The target was TmoT, a response regulator protein from Burkholderiales, and the sequence used may represent one domain of it. Its site was a largely nonpolar helical surface bordered by loops.

Target sequence: MSASSIELVSIVDDDSFVRAATSSLVRSFGWEAREFASAPAFLSSDVLRRTGCLVCDVQMPEMDGLELLDRLRRDGVRVPTLFISAFASARVRERVNASTALCLIEKPIDASELESWIGRALKRKD

Starting minibinder, 81 residues: MSEIERLLWAARTALVVHRARYARDPNDPETIRILSNLGKVYDGLSPFRGRSPEDMTREERREADRLIREIKREILAAAAQ

Backbone model:
Amino acid sequence: MSASSIELVSIVDDDSFVRAATSSLVRSFGWEAREFASAPAFLSSDVLRRTGCLVCDVQMPEMDGLELLDRLRRDGVRVPTLFISAFASARVRERVNASTALCLIEKPIDASELESWIGRALKRKD
Amino acid sequence: MSEIERLLWAARTALVVHRARYARDPNDPETIRILSNLGKVYDGLSPFRGRSPEDMTREERREADRLIREIKREILAAAAQ
Repeated sequence: MSASSIELVSIVDDDSFVRAATSSLVRSFGWEAREFASAPAFLSSDVLRRTGCLVCDVQMPEMDGLELLDRLRRDGVRVPTLFISAFASARVRERVNASTALCLIEKPIDASELESWIGRALKRKD
Repeated sequence: MSEIERLLWAARTALVVHRARYARDPNDPETIRILSNLGKVYDGLSPFRGRSPEDMTREERREADRLIREIKREILAAAAQ
């Protein structure tokens, strides 16, 4: 049963400053935000199935964002995902476009654009 | 992406959040202080974006290192609000 009054956005980024700023921005839009310093930390968390939107850096050590999305799919976890990248090569863009992610947003992020994409993601939750 | 570029993005993001808070409560001294302090370090560090350490003088590197430490402090202070 999902009877939450506030939808959860989970944020995965290995840069503590970027992660803190992103989390603050998400909360300013009125949503709950949970922070994770790595993809494995998110995968082992208690919020996987109630996460309404995943905001995830593409390039991370150990497990990158696309590997995380593939792992979630294999585990039967369907979470609408937005990728954020400071630098997106043509190869990264192609990989994101071939994935189930909703979009790739390059840093620096326009706040209105992020809010709009999170809103769309939250409406698409399985 | 370089450390400086990530810090500038985080600082700009925090500025967006606090500008919105300022619009709702323009008399909050913490919001005013955060906007002033974070804005100054953002402007000071911005010229170093995309520069290679090998292309900087020793004095420029010292200034960039100082600004990096300062912007980190200001980002965390802003996010704690």

In the starting complex, binder helix 1 ran along the target from Asp15 to Ser28 and also met the loop at Lys107, Pro108 and Ile109. Binder helix 3 lay against target Phe17 and Ala20. Nothing here was measured: every structure and outcome was computed. Each candidate was made from the best design so far and compared with it, and all swaps were in the binder.

The first candidate changed threonine 13 to glutamine in helix 1, where the threonine touched target Ala21 and Leu25. It was predicted to bind more weakly and was dropped. Gln13 kept only Leu25, while binder Arg6 and Ala10 lost their packing against target Asp15 and Phe17, respectively. The longer side chain may have shifted the helix.

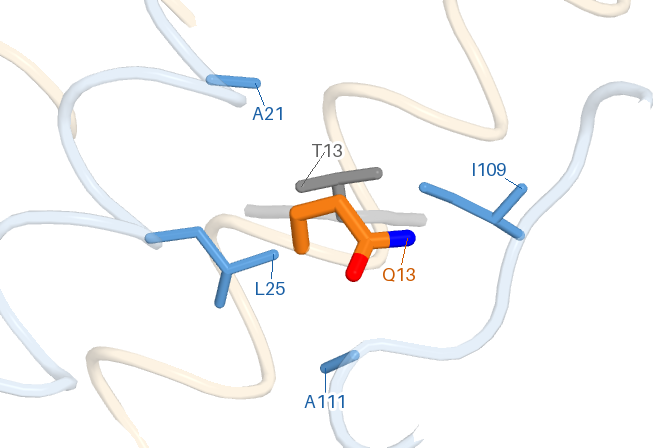
Threonine 13 to glutamine, with the old side chain gray, the new one orange, and target Ala21, Leu25, Ile109 and Ala111 blue. Only one of the repeated predictions is pictured each time, with dashes for its possible hydrogen bonds; the text follows the consensus of the predictions, so the two can differ.

The next candidate combined tryptophan 9 to aspartate, arginine 12 to glutamate and valine 17 to leucine, all in helix 1. Trp9 had rested on target Val18, Lys107, Pro108 and Ile109, Arg12 on Pro108, and Val17 on Leu25 and Ser28. The calculation strongly disfavored the combination and found no reliable binding arrangement. Replacing a broad aromatic ring with a small acid was a plausible cause, although no swap was isolated.

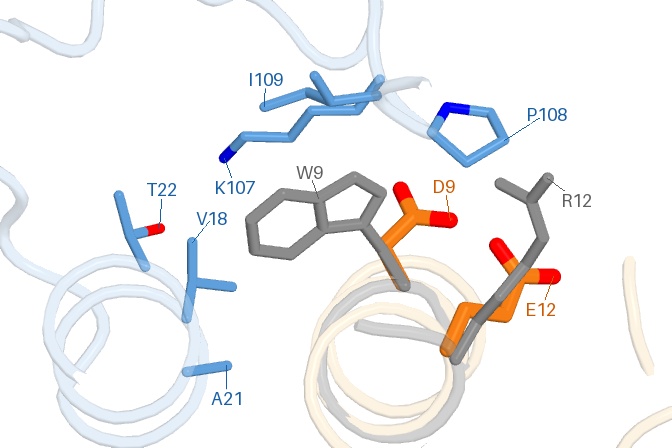
Tryptophan 9 to aspartate and arginine 12 to glutamate, overlaid on the earlier pose near target Val18 and Pro108.

Valine 17 to glutamine altered the binder side chain lying against target Leu25 and Ser28. This candidate underperformed in silico. Gln17 kept both neighbors and added packing and a hydrogen bond with target Ser24, while binder Val16 gained contact with target Ala111. These gains did not explain the poorer result.

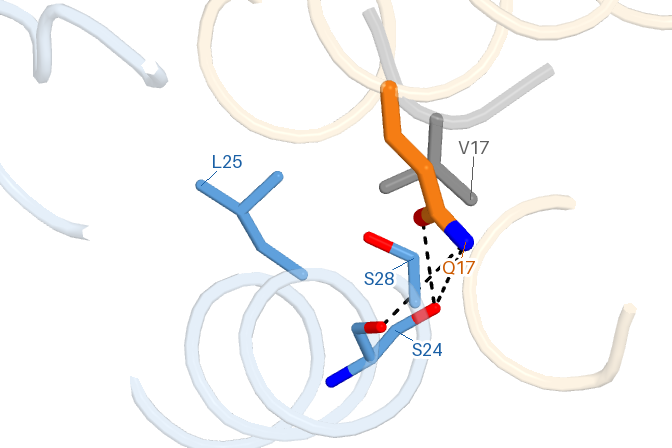
Valine 17 to glutamine beside target Ser24, Leu25 and Ser28.

Tryptophan 9 to glutamate and arginine 12 to asparagine came together with asparagine 37 to glutamate. Trp9 and Arg12 shared target Pro108, whereas Asn37, in helix 2, had no steady target contact. The candidate was a far poorer predicted binder and could not be placed with confidence. An acid at position 9 probably suited the nonpolar patch badly, despite nearby target Lys107, but the other swaps may have contributed.

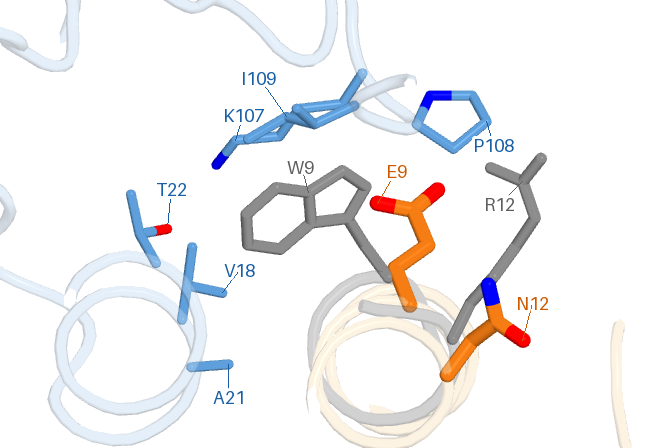
Tryptophan 9 to glutamate and arginine 12 to asparagine near target Val18, Lys107 and Pro108.

Threonine 13 to aspartate returned to the position facing target Ala21 and Leu25. The swap was expected to reduce affinity greatly, and no dependable complex emerged. Burying a carboxylate against nonpolar side chains strips it of water without supplying a partner, which likely accounted for the loss.

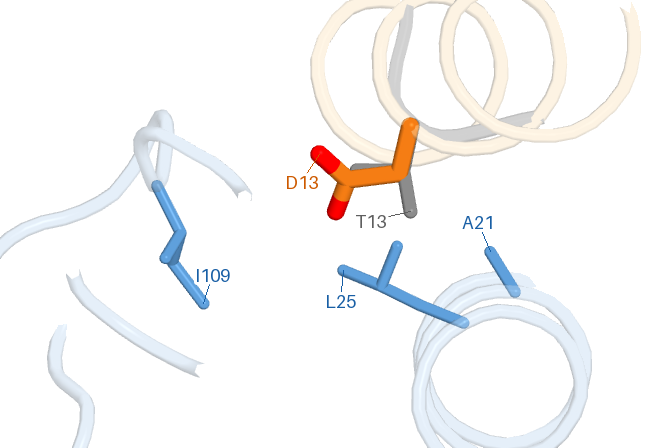
Threonine 13 to aspartate, superimposed on the earlier pose with target Ala21, Leu25 and Ile109.

Another candidate carried arginine 6 to lysine, tryptophan 9 to glycine and alanine 79 to isoleucine. Arg6 had formed a salt bridge with target Asp15, Trp9 had spanned Val18 and the Pro108 loop, and Ala79, in helix 3, had touched Ala20. Predicted binding was much weaker, with the binder's placement uncertain. Glycine removes the side chain and tends to destabilize helices, but its effect could not be separated from the rest.

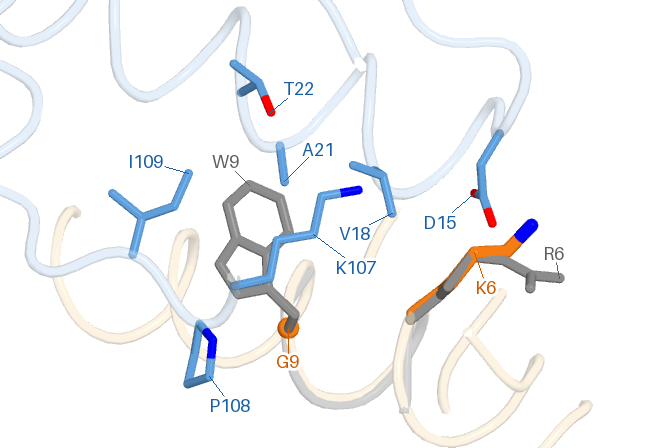
Tryptophan 9 to glycine and arginine 6 to lysine, overlaid on the earlier pose near target Asp15, Val18 and Pro108.

Leucine 7 to tyrosine changed a helix 1 residue that leaned on target Phe17. It was heavily disfavored by the calculation, which gave no trustworthy pose. Because helix 3 also closed around Phe17, there may have been too little room for a larger ring bearing a hydroxyl.

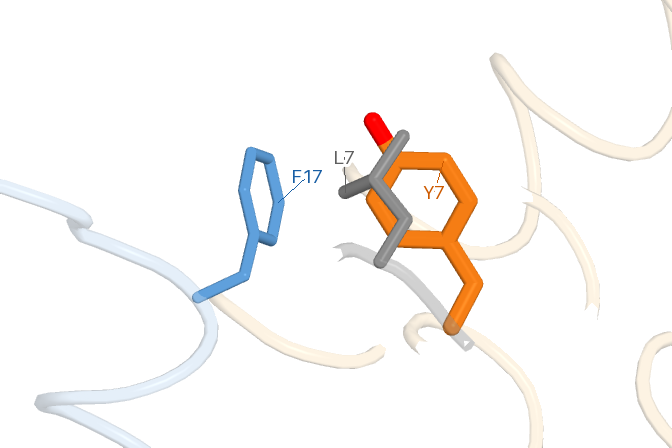
Leucine 7 to tyrosine next to target Phe17.

Valine 17 to asparagine was then joined by lysine 72 to isoleucine and isoleucine 75 to phenylalanine. Binder Val17 had touched target Leu25 and Ser28, and both helix 3 residues had touched target Phe17. The candidate underperformed badly in silico and lacked a well-defined interface. Added polarity beside Leu25 or crowding around Phe17 could have been responsible.

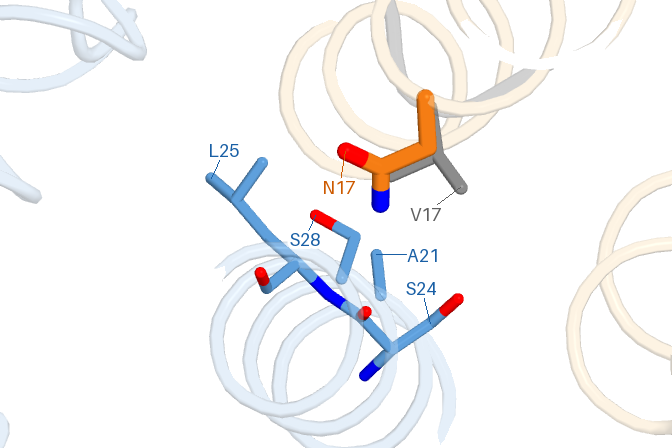
Valine 17 to asparagine, placed on the earlier pose with target Ala21, Ser24, Leu25 and Ser28.

The following candidate changed arginine 12 to valine, threonine 13 to valine and valine 16 to tryptophan. Arg12 had met target Pro108, Thr13 had met Ala21 and Leu25, and Val16 had only grazed Leu25 and Ala111. It was predicted to bind far more weakly. Without a reliable complex the cause remained unclear, although adjacent valines can weaken a helix and the tryptophan may have been too bulky.

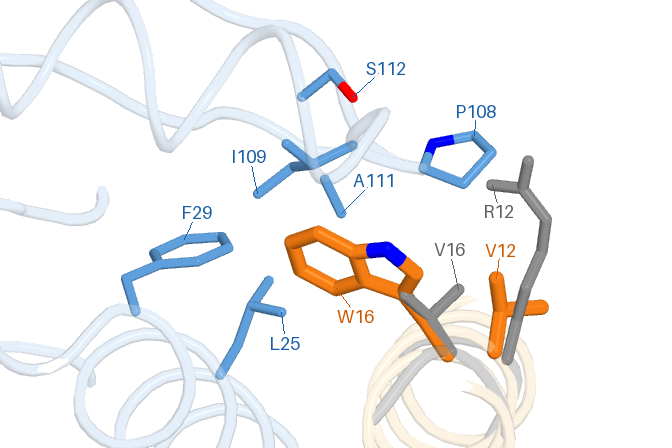
Valine 16 to tryptophan and arginine 12 to valine, overlaid on the earlier pose near target Leu25, Pro108 and Ala111.

Methionine 1 to serine, threonine 13 to glutamine and glycine 39 to glutamate were next applied to the starting design. The terminal Met1 had touched target Ala86, Thr13 had touched Ala21 and Leu25, and Gly39, in helix 2, had no steady partner. This candidate was predicted to bind more tightly and became the best design so far, carrying all three swaps forward.

Neither Ser1 nor Glu39 made steady target contact. Gln13 again kept only Leu25, with the same packing losses at binder Arg6 and Ala10, while binder Val16 now settled against target Ala111. Since Gln13 alone had been disfavored, the gain presumably depended on one or both accompanying swaps. Replacing glycine may have stabilized helix 2, but no candidate tested that separately.

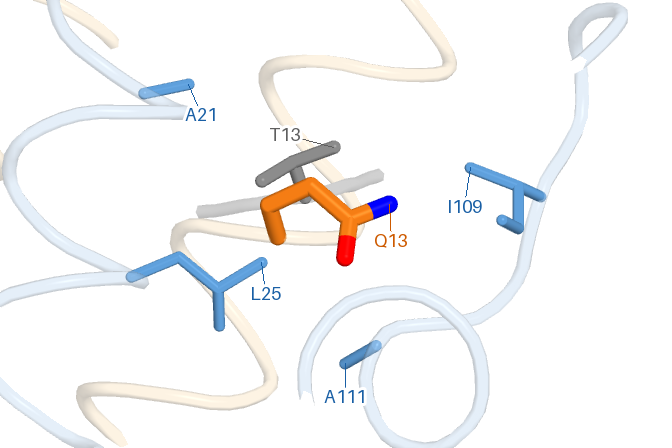
Threonine 13 to glutamine among target Ala21, Leu25, Ile109 and Ala111.

On this background, tryptophan 9 to valine replaced a ring that covered target Val18, Pro108 and Ile109. The result was a much poorer predicted binder. Val9 reached only target Lys107. Binder Ala10 gained packing with target Phe17 and Val18, and Gln13 traded target Leu25 for a hydrogen bond to Thr22. Binder Arg6 lost Val18, and Arg12 lost a hydrogen bond to the Ile109 backbone. The helix apparently resettled around a side chain too small for the space.

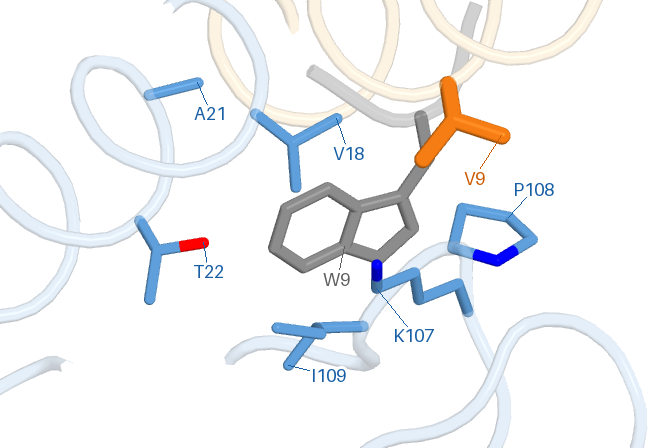
Tryptophan 9 to valine with target Val18, Thr22, Lys107, Pro108 and Ile109.

Alanine 10 to serine, valine 17 to alanine and lysine 72 to asparagine formed the next candidate. Ala10 had lightly brushed target Phe17, Val18 and Ala21, binder Val17 had met Leu25 and Ser28, and Lys72 had lain along Phe17. The swaps were expected to reduce affinity sharply and yielded no convincing pose. Each removed nonpolar surface or added polarity, so the damage may have been cumulative.

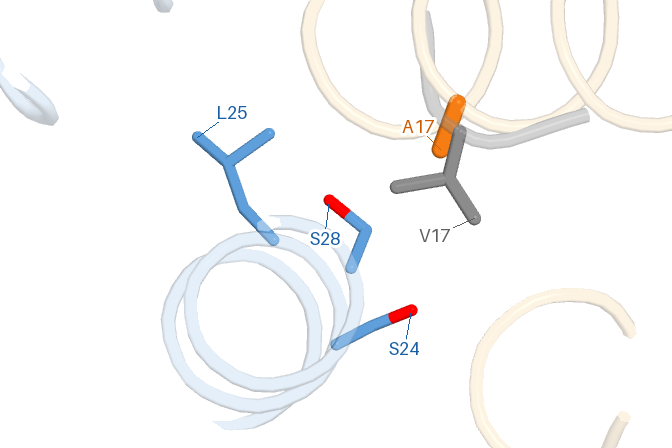
Valine 17 to alanine, superimposed on the earlier pose beside target Ser24, Leu25 and Ser28.

Arginine 6 to tryptophan was combined with valine 16 to arginine and isoleucine 75 to valine. Arg6 had paired with target Asp15 and touched Val18, Val16 had met Ala111, and Ile75 had met Phe17. The calculation strongly disfavored this candidate and left its docking unresolved. Losing the salt bridge, placing a charge near Ala111 and thinning the cover over Phe17 were all possible causes.

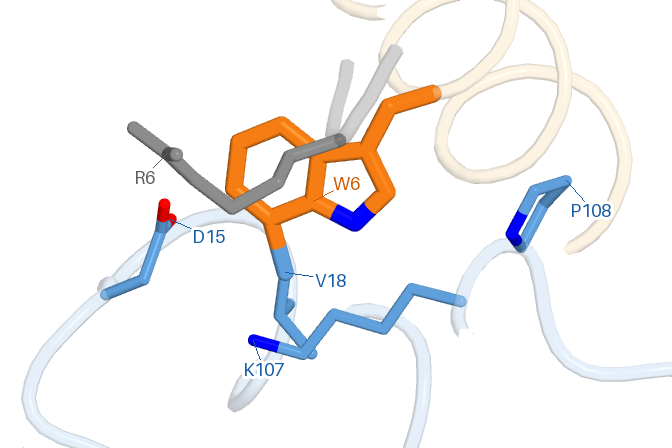
Arginine 6 to tryptophan near target Asp15, Val18, Lys107 and Pro108.

Tryptophan 9 to leucine put an aliphatic side chain where the ring met target Val18, Pro108 and Ile109. It underperformed by a wide margin in silico. Leu9 touched Lys107 and Pro108, binder Ala10 gained target Phe17 and Val18, and Gln13 moved from target Leu25 to Ile109. As with valine, binder Arg6 lost Val18 and Arg12 lost its hydrogen bond to Ile109. Hydrophobicity alone seemed insufficient without the breadth of the indole ring.

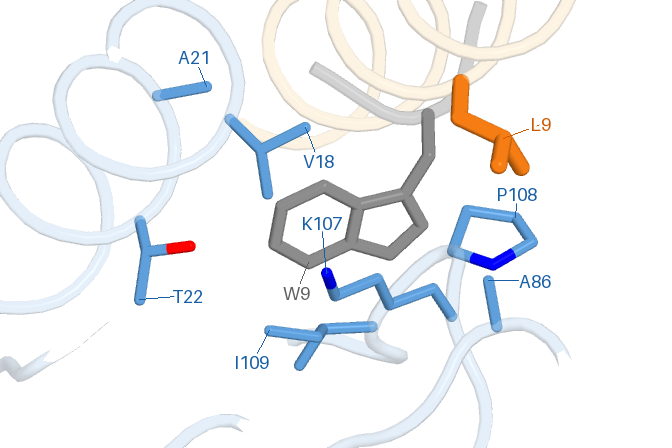
Tryptophan 9 to leucine with target Val18, Lys107, Pro108 and Ile109.

Alanine 14 to leucine enlarged a helix 1 residue that had no steady target contact. The swap was favored by the calculation and was kept in the best design so far. Leu14 reached target Ala21, with no other contact changes. The longer side chain probably filled unused space over this small target residue, burying more nonpolar surface.

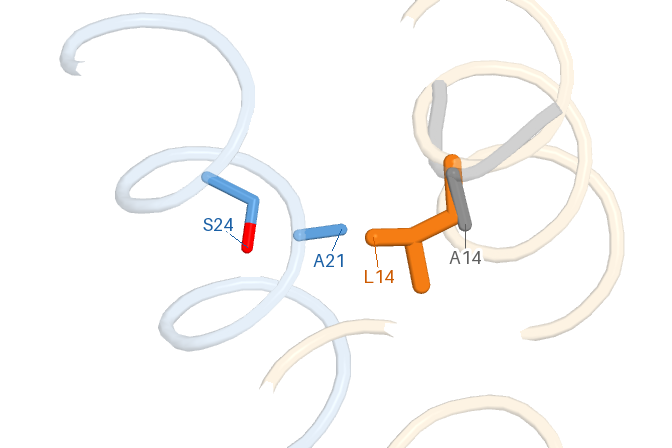
Alanine 14 to leucine beside target Ala21 and Ser24.

A further candidate changed alanine 10 to tryptophan, leucine 76 to isoleucine and alanine 79 to leucine. Ala10 had sat just within reach of target Phe17, Val18 and Ala21, while Leu76 had touched Phe17 and Ala79 had touched Ala20. It was predicted to bind much more weakly, had no credible pose and was discarded. Extra bulk at either alanine may have held the helices away from the target, though neither was tested alone.

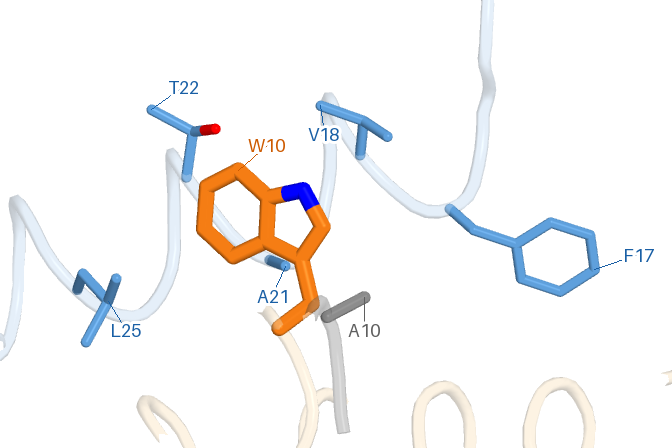
Alanine 10 to tryptophan among target Phe17, Val18, Ala21, Thr22 and Leu25.

The best design overall contained methionine 1 to serine, threonine 13 to glutamine, alanine 14 to leucine and glycine 39 to glutamate. It was a far better predicted binder than the start, with a confidently modelled interface.

Final sequence: SSEIERLLWAARQLLVVHRARYARDPNDPETIRILSNLEKVYDGLSPFRGRSPEDMTREERREADRLIREIKREILAAAAQ

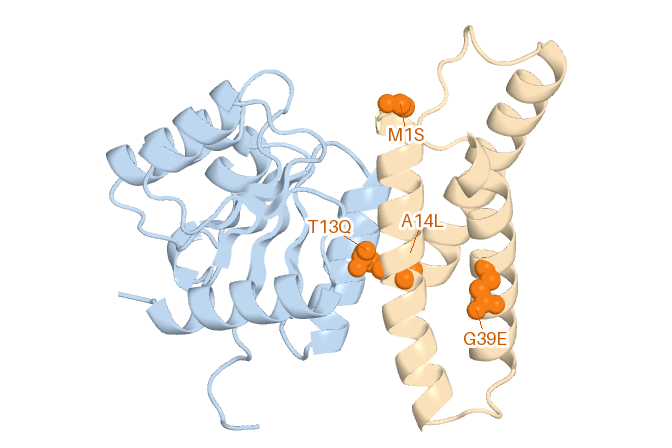
The final complex, with the target pale blue, the binder pale orange, and side chains differing from the start as orange spheres.

The predictions favored a binder whose helix 1 presented tryptophan at position 9 to target Val18, Pro108 and Ile109, leucine at 7 to Phe17, leucine at 14 to Ala21, and a compact nonpolar residue such as valine at 17 to Leu25 and Ser28. Position 13, facing Leu25, accommodated neutral threonine, or glutamine when accompanied by Ser1 and Glu39. The favored interface also retained binder Arg6 paired with target Asp15, Val16 against Ala111, Lys72, Ile75 and Leu76 around Phe17, and small alanines at 10 and 79, although these positions were changed only in combinations. Binder Ser2 and Glu5 touched target Phe87 but were never varied. The calculations argued most directly against smaller side chains at position 9, tyrosine at 7, an acid at 13 and glutamine at 17, and for adding nonpolar contact where it left the existing packing intact.